User: The target is a stretch of the DNA-invertase Hin from Bacillota: MSKIGYIRVSTEHQETARQQEIMCDYQVDRIFSEKLSGANTDRPQFRAMLDYVREGDTLYVESISRLGRSTKDLLNIIDTLTEKGVCLCQ

The starting design is an 86-residue minibinder: SIKEKLRIALEILKRMREELKAAGKLSEEIDEIIDELIEAAKAEDEEGAKKMLKLLKKLRREAKKEGLDEAEEVAKFLERFIRRPQ

Folding the sequences together gives this model.
């Protein structure tokens, strides 16, 4: 059972530091960090994180809005995590 | 925990409300039901969850009546999500 973190990092150090502090408070075992780029909407670290997590793991995010861009995306992601037996915590 | 579930449900409802508003599809009936759901979620306990389940049924029926497929699906999802043991 592992504690996994997912954060979205930017060139703004203050926002990145806040997300990292939250992950430290949860004592996560591994962090997947997604780079924000102005024109690029790809999330390869998010996909890698979904492939990594397993039954009994807990995924920590600062807010579930970090997981998806629309309500529909969030529902699909929560369903995927539930099917894998992964707990979601914010 | 029931507290975390209600907090997640609340964030989903708020996002859906903003999306409906931006699309010009947020009726007074749906908006009022969402307000009641937000109030019920503040209890962060099983009594709040029971009240939310009743209100989610109301939301699902009203969304279906208005032809708001996405809102109906959100209501169905949240009913299942809150009923889950974990």
């Amino acid at each position: 059972m592992s504690k996994i973190g997912y954060i979205r990092v930017s060139t703004e150090h203050q926002e990145t530091a806040r997300q990292q502090e939250i992950m430290c408070d949860y004592q996560v075992d591994r962090i997947f960090s997604e780079k924000l780029s102005g024109a690029n909407t790809d999330r390869p670290q998010f996909r890698a994180m979904l492939d990594y997590v397993r039954e009994g793991d807990t995924l920590y995010v600062e807010s579930i809005s970090r997981l998806g861009r629309s309500t529909k995306d969030l529902l699909n992601i929560i369903d995927t995590l539930t099917e894998k037996g992964v707990c979601l915590c914010q | 925990s029931i507290k975390e579930k209600l907090r997640i449900a609340l964030e989903i409802l708020k996002r859906m409300r903003e999306e409906l508003k931006a699309a010009g599809k947020l009726s007074e009936e749906i908006d009022e039901i969402i307000d009641e759901l937000i109030e019920a979620a503040k209890a962060e306990d099983e009594e709040g969850a029971k009240k939310m389940l009743k209100l989610l049924k109301k939301l699902r029926r009203e969304a279906k009546k208005e032809g708001l497929d996405e809102a109906e699906e959100v209501a169905k999802f949240l009913e299942r999500f809150i009923r889950r043991p974990q």

Where do they meet?

Reply: At a largely helical patch of the target, including Ile64, Thr71, Leu75, Ile78 and Asp79, beside a strand carrying Leu88 and Cys89. The binder covers it with helix 1, from Glu4 to Glu19, and with helix 4 and the following loop, from Phe77 to Arg84. All structures and binding effects here are computed and would need experimental confirmation.

User: Take each step against the reference, the best design so far. Quick sanity check on isoleucine in place of Glu73 and tryptophan in place of Phe77, both in binder helix 4: gain, loss, or wash?

Reply: A predicted gain, so this becomes the reference. Like phenylalanine, Trp77 lies against the target's Leu75, Ile78 and Asp79, but its ring NH can also donate a hydrogen bond, and one forms with Asp79. Binder Arg80 loses its salt bridge to that aspartate. Position 73 stays off the target, making tryptophan the likelier contributor, though neither mutation is isolated.

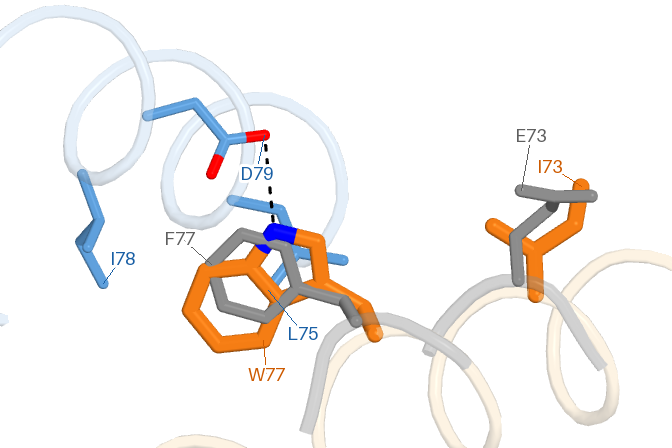
Tryptophan in place of Phe77 and isoleucine in place of Glu73, with target Leu75, Ile78 and Asp79; old side chains are gray, new ones orange and target residues blue. These views use one predicted model apiece and draw its polar contacts as dashes; a bond that most other predictions lack is treated as absent in the text.

User: What's the effect on binding of alanine in place of Glu11 and lysine in place of Phe81?

Reply: Neutral, as predicted, and the reference stays. Ala11 keeps the contact with target Ile64 and adds Ser65. In helix 4, Phe81 only grazes target Ile78, whereas Lys81 forms a salt bridge with Asp79. Binder Ile8 slips off Ile64, so gains and losses may cancel.

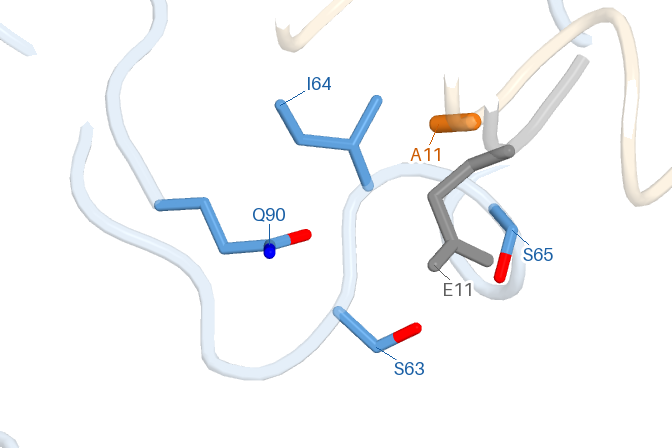
Alanine in place of Glu11, with target Ser63, Ile64, Ser65 and Gln90.

User: How do methionine in place of Arg15, leucine in place of Phe81 and asparagine in place of Arg84 alter recognition of the target?

Reply: Predicted recognition is about unchanged, so none is kept. Met15 gives up arginine's hydrogen bonds to the target backbone at Ser65, Gly68 and Arg69, but still rests against Ser65, Thr71 and Leu74. Leu81 and Asn84 make no lasting contact. Arg84's links to target Asp79 and Thr82 vanish, while binder Arg80 regains its salt bridge, perhaps compensating.

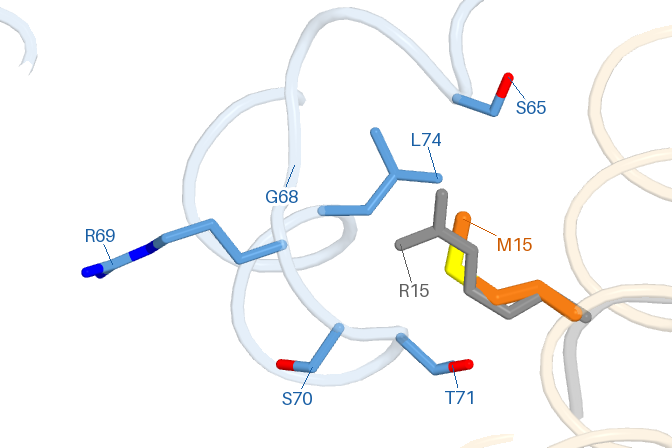
Methionine in place of Arg15, with target Ser65, Gly68, Arg69, Ser70, Thr71 and Leu74.

User: Comment on whether arginine in place of Ile8, leucine in place of Glu19 and valine in place of Trp77 favour binding.

Reply: They strongly disfavour it in the prediction and are dropped. No reliable bound arrangement emerges, so the new contacts are unknown. In the reference, Ile8 sits against the target's hydrophobic Ile64 and Leu88, Glu19 hydrogen-bonds to Thr71, and Trp77 to Asp79. Adding a charge at the first site and removing polar partners at the others could each hurt.

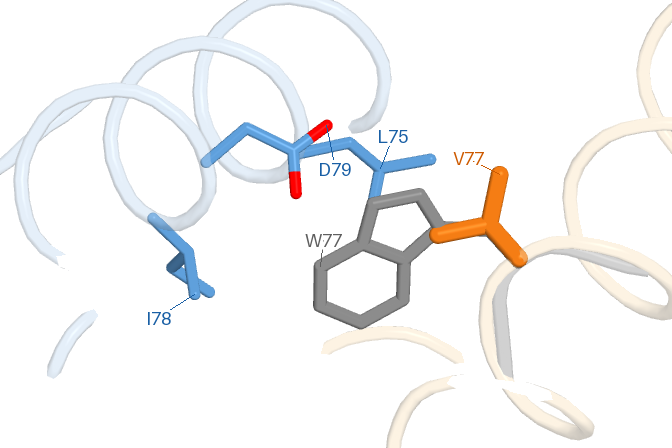
Valine in place of Trp77, laid onto the earlier design's pose, with target Leu75, Ile78 and Asp79.

User: Valine in place of Arg15 and histidine in place of Trp77: gain, loss, or wash?

Reply: A computed loss, so the reference holds. Val15 touches target Ser70 and Thr71 without arginine's backbone hydrogen bonds. His77 keeps the bond to target Asp79 and the contact with Leu75, but no longer covers Ile78. The smaller ring may bury too little surface, though the two effects cannot be separated here.

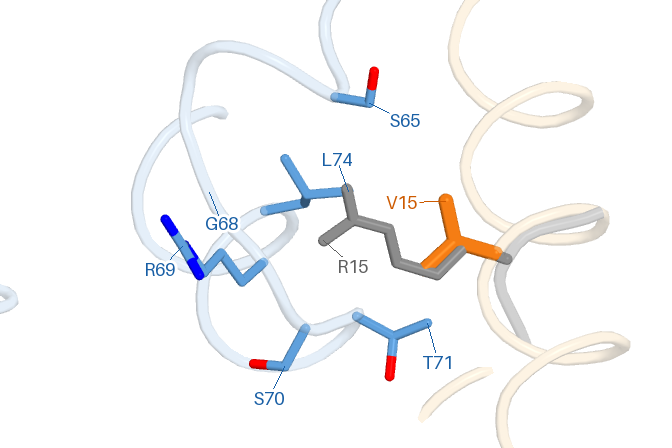
Valine in place of Arg15, with target Ser65, Gly68, Arg69, Ser70, Thr71 and Leu74.

User: What's the effect of glutamine in place of Glu19 and leucine in place of Phe81?

Reply: Negative, by prediction, and both are discarded. Glu19 bonds to both the side chain and backbone of target Thr71, while Gln19 keeps only the side-chain bond. A carboxylate plausibly suits this spot near the start of a target helix, where backbone NH groups are exposed. Leu81 loses only a glancing contact with target Ile78.

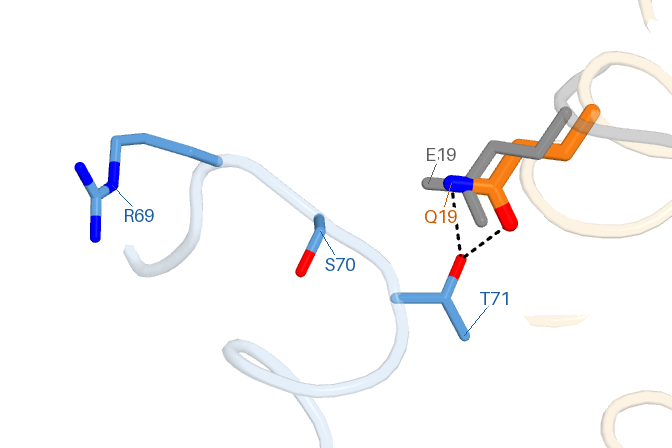
Glutamine in place of Glu19, with target Arg69, Ser70 and Thr71.

User: How does recognition change with glycine in place of Ile8 and leucine in place of Arg84?

Reply: Modelled recognition worsens, leaving the reference as it is. Gly8 has no side chain to fit against target Ile64 and Leu88, only skims Ile64 and Gln90, and may loosen helix 1. Leu84 loses the salt bridge to target Asp79 and the hydrogen bond to Thr82, and this time binder Arg80 does not fill in.

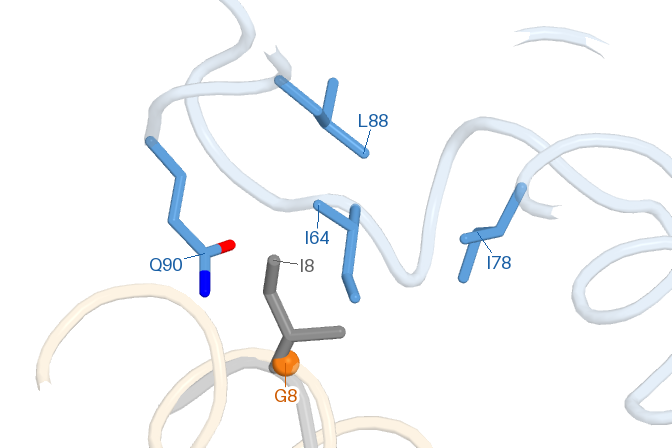
Glycine in place of Ile8, with target Ile64, Ile78, Leu88 and Gln90.

User: Do leucine in place of Arg15 and aspartate in place of Glu19 favour or disfavour binding?

Reply: They are predicted to do neither and are not kept. Leu15 touches only target Ser65, and the shorter Asp19 holds the side chain of Thr71 but misses its backbone. So many lost interactions cost little that Arg15's hydrogen bonds again look dispensable.

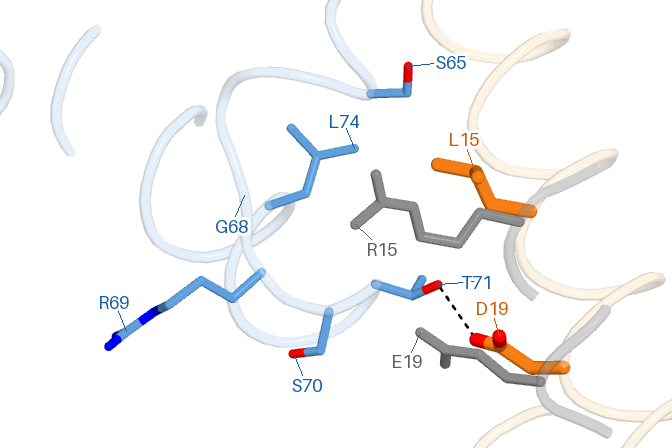
Leucine in place of Arg15 and aspartate in place of Glu19, with target Ser65, Gly68, Arg69, Ser70, Thr71 and Leu74.

User: Quick check on lysine in place of Ile8 and tyrosine in place of Ile12: gain, loss, or wash?

Reply: A predicted loss, so both isoleucines stay. Lys8 settles nowhere on the target. Tyr12 keeps target Leu75 but trades Ile64 for Leu74, and binder Glu11 also leaves Ile64. Uncovering that hydrophobic residue is a plausible cause.

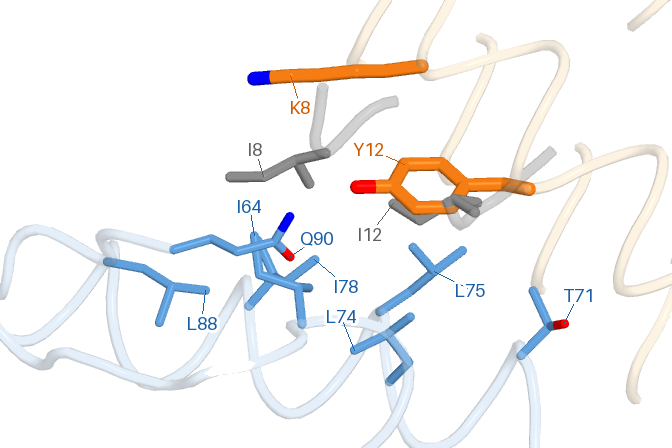
Tyrosine in place of Ile12 and lysine in place of Ile8, with target residues including Ile64, Leu74, Leu75 and Leu88.

User: What's the effect of valine in place of Arg15, glutamine in place of Arg17 and aspartate in place of Glu19?

Reply: Negative in the prediction, and the reference stands. Val15 meets target Thr71 and Leu74 without arginine's backbone bonds, Asp19 again misses the Thr71 backbone, and position 17 is off the interface before and after. The contacts don't explain why this fares worse than the leucine and aspartate pair.

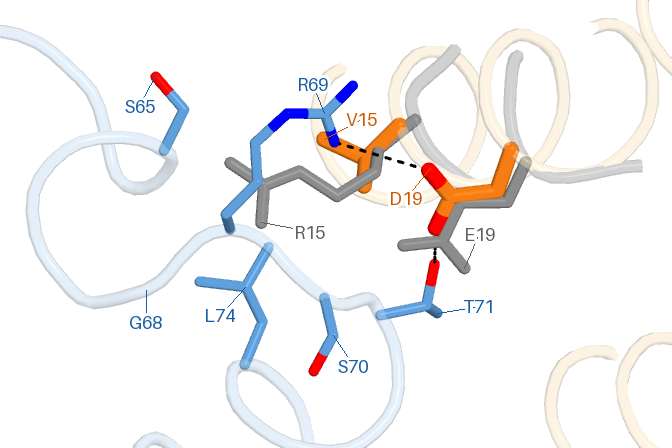
Valine in place of Arg15 and aspartate in place of Glu19, with target Ser65, Gly68, Arg69, Ser70, Thr71 and Leu74.

User: How do lysine in place of Glu4 and valine in place of Arg15 alter recognition?

Reply: Computed recognition is essentially unchanged, so neither is adopted. Lys4, like glutamate, only brushes the target strand around Leu88 and Cys89. Val15 again meets target Thr71 and Leu74, while binder Glu19 and the backbone of Met16 add contacts with Thr71. Valine seems tolerable with Glu19 and Trp77 intact.

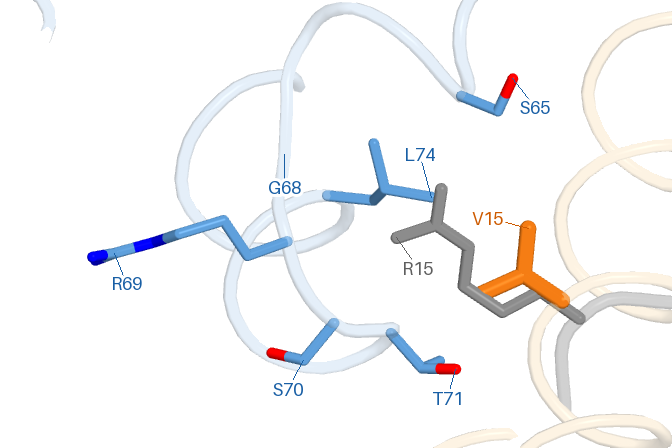
Valine in place of Arg15, with target Ser65, Gly68, Arg69, Ser70, Thr71 and Leu74.

User: Comment on methionine in place of Glu4, glutamine in place of Ile8 and leucine in place of Glu70.

Reply: Together they favour predicted binding and form the new reference. Gln8 keeps the contact with target Ile64, and its amide now hydrogen-bonds to the backbone of Leu88. In helix 4, Leu70 reaches target Thr71 and Lys72, where glutamate had no stable contact. Met4 only lightly touches the target's end. The new bond and added nonpolar contact may both help.

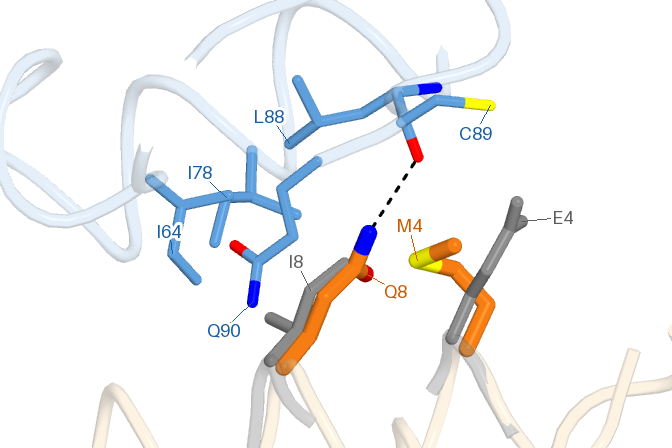
Glutamine in place of Ile8 and methionine in place of Glu4, with target Ile64, Ile78, Leu88, Cys89 and Gln90.

User: Glutamate in place of Lys14 and valine in place of Arg15: gain, loss, or wash?

Reply: A modelled gain, and both carry forward into the reference. Val15 sits against target Ser65 and Thr71, giving up arginine's backbone bonds, while position 14 stays off the target. Binder Glu11 gains contact with target Ser63 and a bond to the Ile64 backbone, and Ile12 reaches Ile78. Helix 1 may seat better, but valine's mixed history means it cannot take the credit alone.

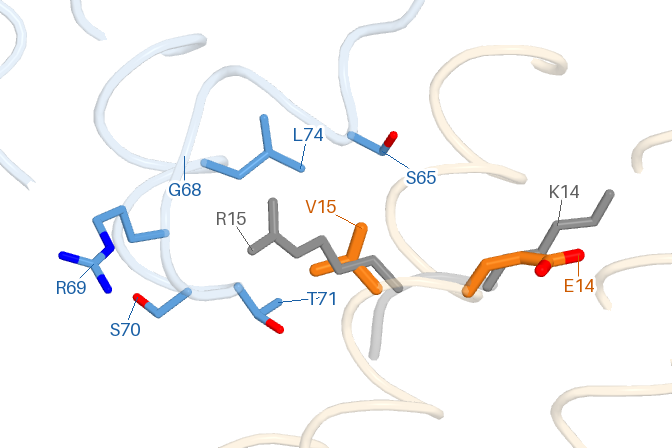
Valine in place of Arg15 and glutamate in place of Lys14, with target Ser65, Gly68, Arg69, Ser70, Thr71 and Leu74.

User: What's the effect of asparagine in place of Asp35 and histidine in place of Trp77?

Reply: Strongly negative, as computed, so neither is kept. Position 35, in helix 2, is off the interface either way. His77 again bonds to target Asp79 but abandons Ile78, and binder Arg84 loses Asp79 and Thr82. Both histidine variants suggest that the hydrogen bond is insufficient without tryptophan's broad ring.

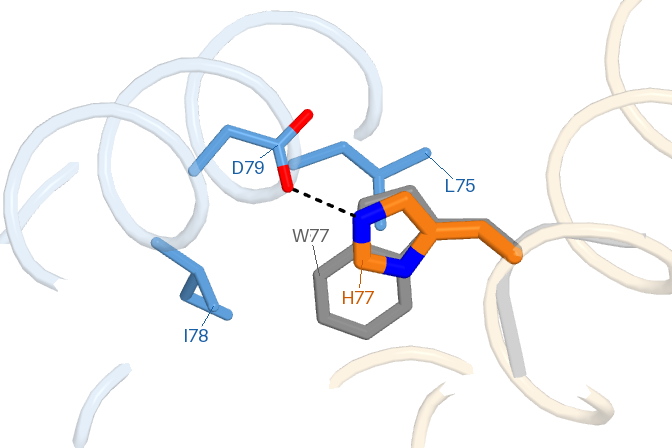
Histidine in place of Trp77, with target Leu75, Ile78 and Asp79.

User: How do arginine in place of Glu19 and tyrosine in place of Leu70 alter recognition?

Reply: Predicted recognition worsens sharply, and the reference remains. The complex is too uncertain to read contacts from. Arginine cannot accept hydrogen bonds from target Thr71 as glutamate does, and tyrosine may crowd Thr71 and Lys72 where leucine fits, but both explanations are conjecture.

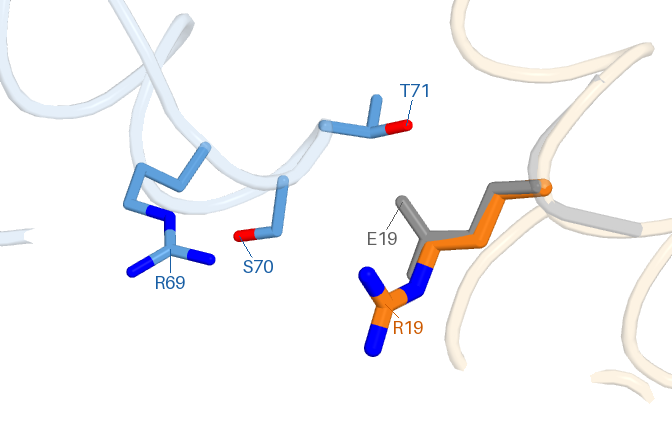
Arginine in place of Glu19, laid onto the earlier design's pose, with target Arg69, Ser70 and Thr71.

User: Do glutamate in place of Gln8 and glutamine in place of Glu19 favour or disfavour binding?

Reply: They are expected to disfavour it heavily and are dropped. Glu8 still touches target Ile64 but loses the bond to the Leu88 backbone, probably because it lacks a donor, and brings a charge to a hydrophobic spot. Gln19 keeps its bonds to target Thr71 this time, so any cost there might come from losing the charge.

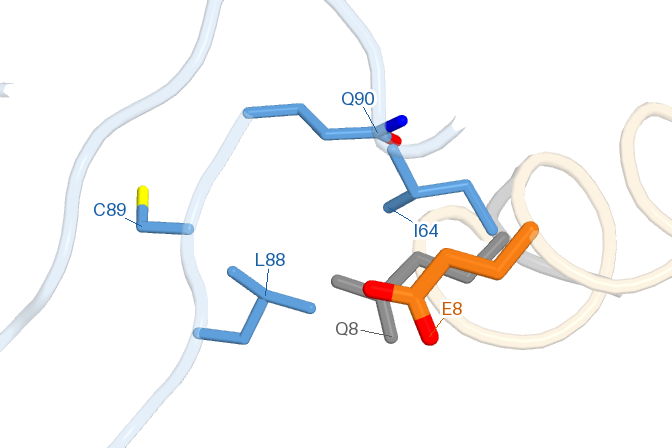
Glutamate in place of Gln8, with target Ile64, Leu88, Cys89 and Gln90.

User: Which design comes out best overall?

Reply: The reference carrying Met4, Gln8, Glu14, Val15, Leu70, Ile73 and Trp77. Its interface is confidently modelled, and it is predicted to bind far better than the start: SIKMKLRQALEILEVMREELKAAGKLSEEIDEIIDELIEAAKAEDEEGAKKMLKLLKKLRREAKKEGLDLAEIVAKWLERFIRRPQ

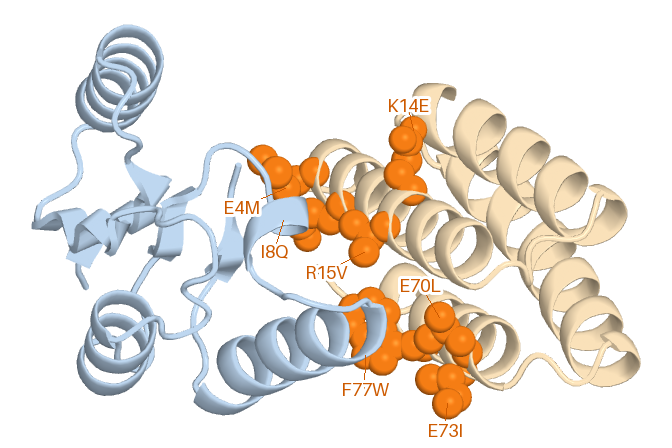
The final complex, with the target pale blue, the binder pale orange and side chains that differ from the start as orange spheres.

User: What does this target want from a binder?

Reply: The predictions favour hydrophobic cover with well-placed hydrogen bonds, though no mutation appears alone. On helix 4, they favour tryptophan at 77, spanning target Leu75 and Ile78 while bonding to Asp79, and leucine at 70 against Thr71 and Lys72. Loop residue Arg84 adds links to target Asp79 and Thr82 but appears replaceable.

On helix 1, they favour an uncharged side chain at 8 that reaches target Ile64, with glutamine also bonding to the Leu88 backbone. Isoleucine at 12 covers target Ile64, Leu75 and Ile78, and glutamate at 19 holds Thr71. Binder positions 4, 11, 15 and 81 seem more forgiving, and a compact valine can serve at 15.

The predictions argue against a charge or glycine at binder position 8 and smaller side chains at 77. They also argue against losing the acid at 19, where even aspartate gives mixed results.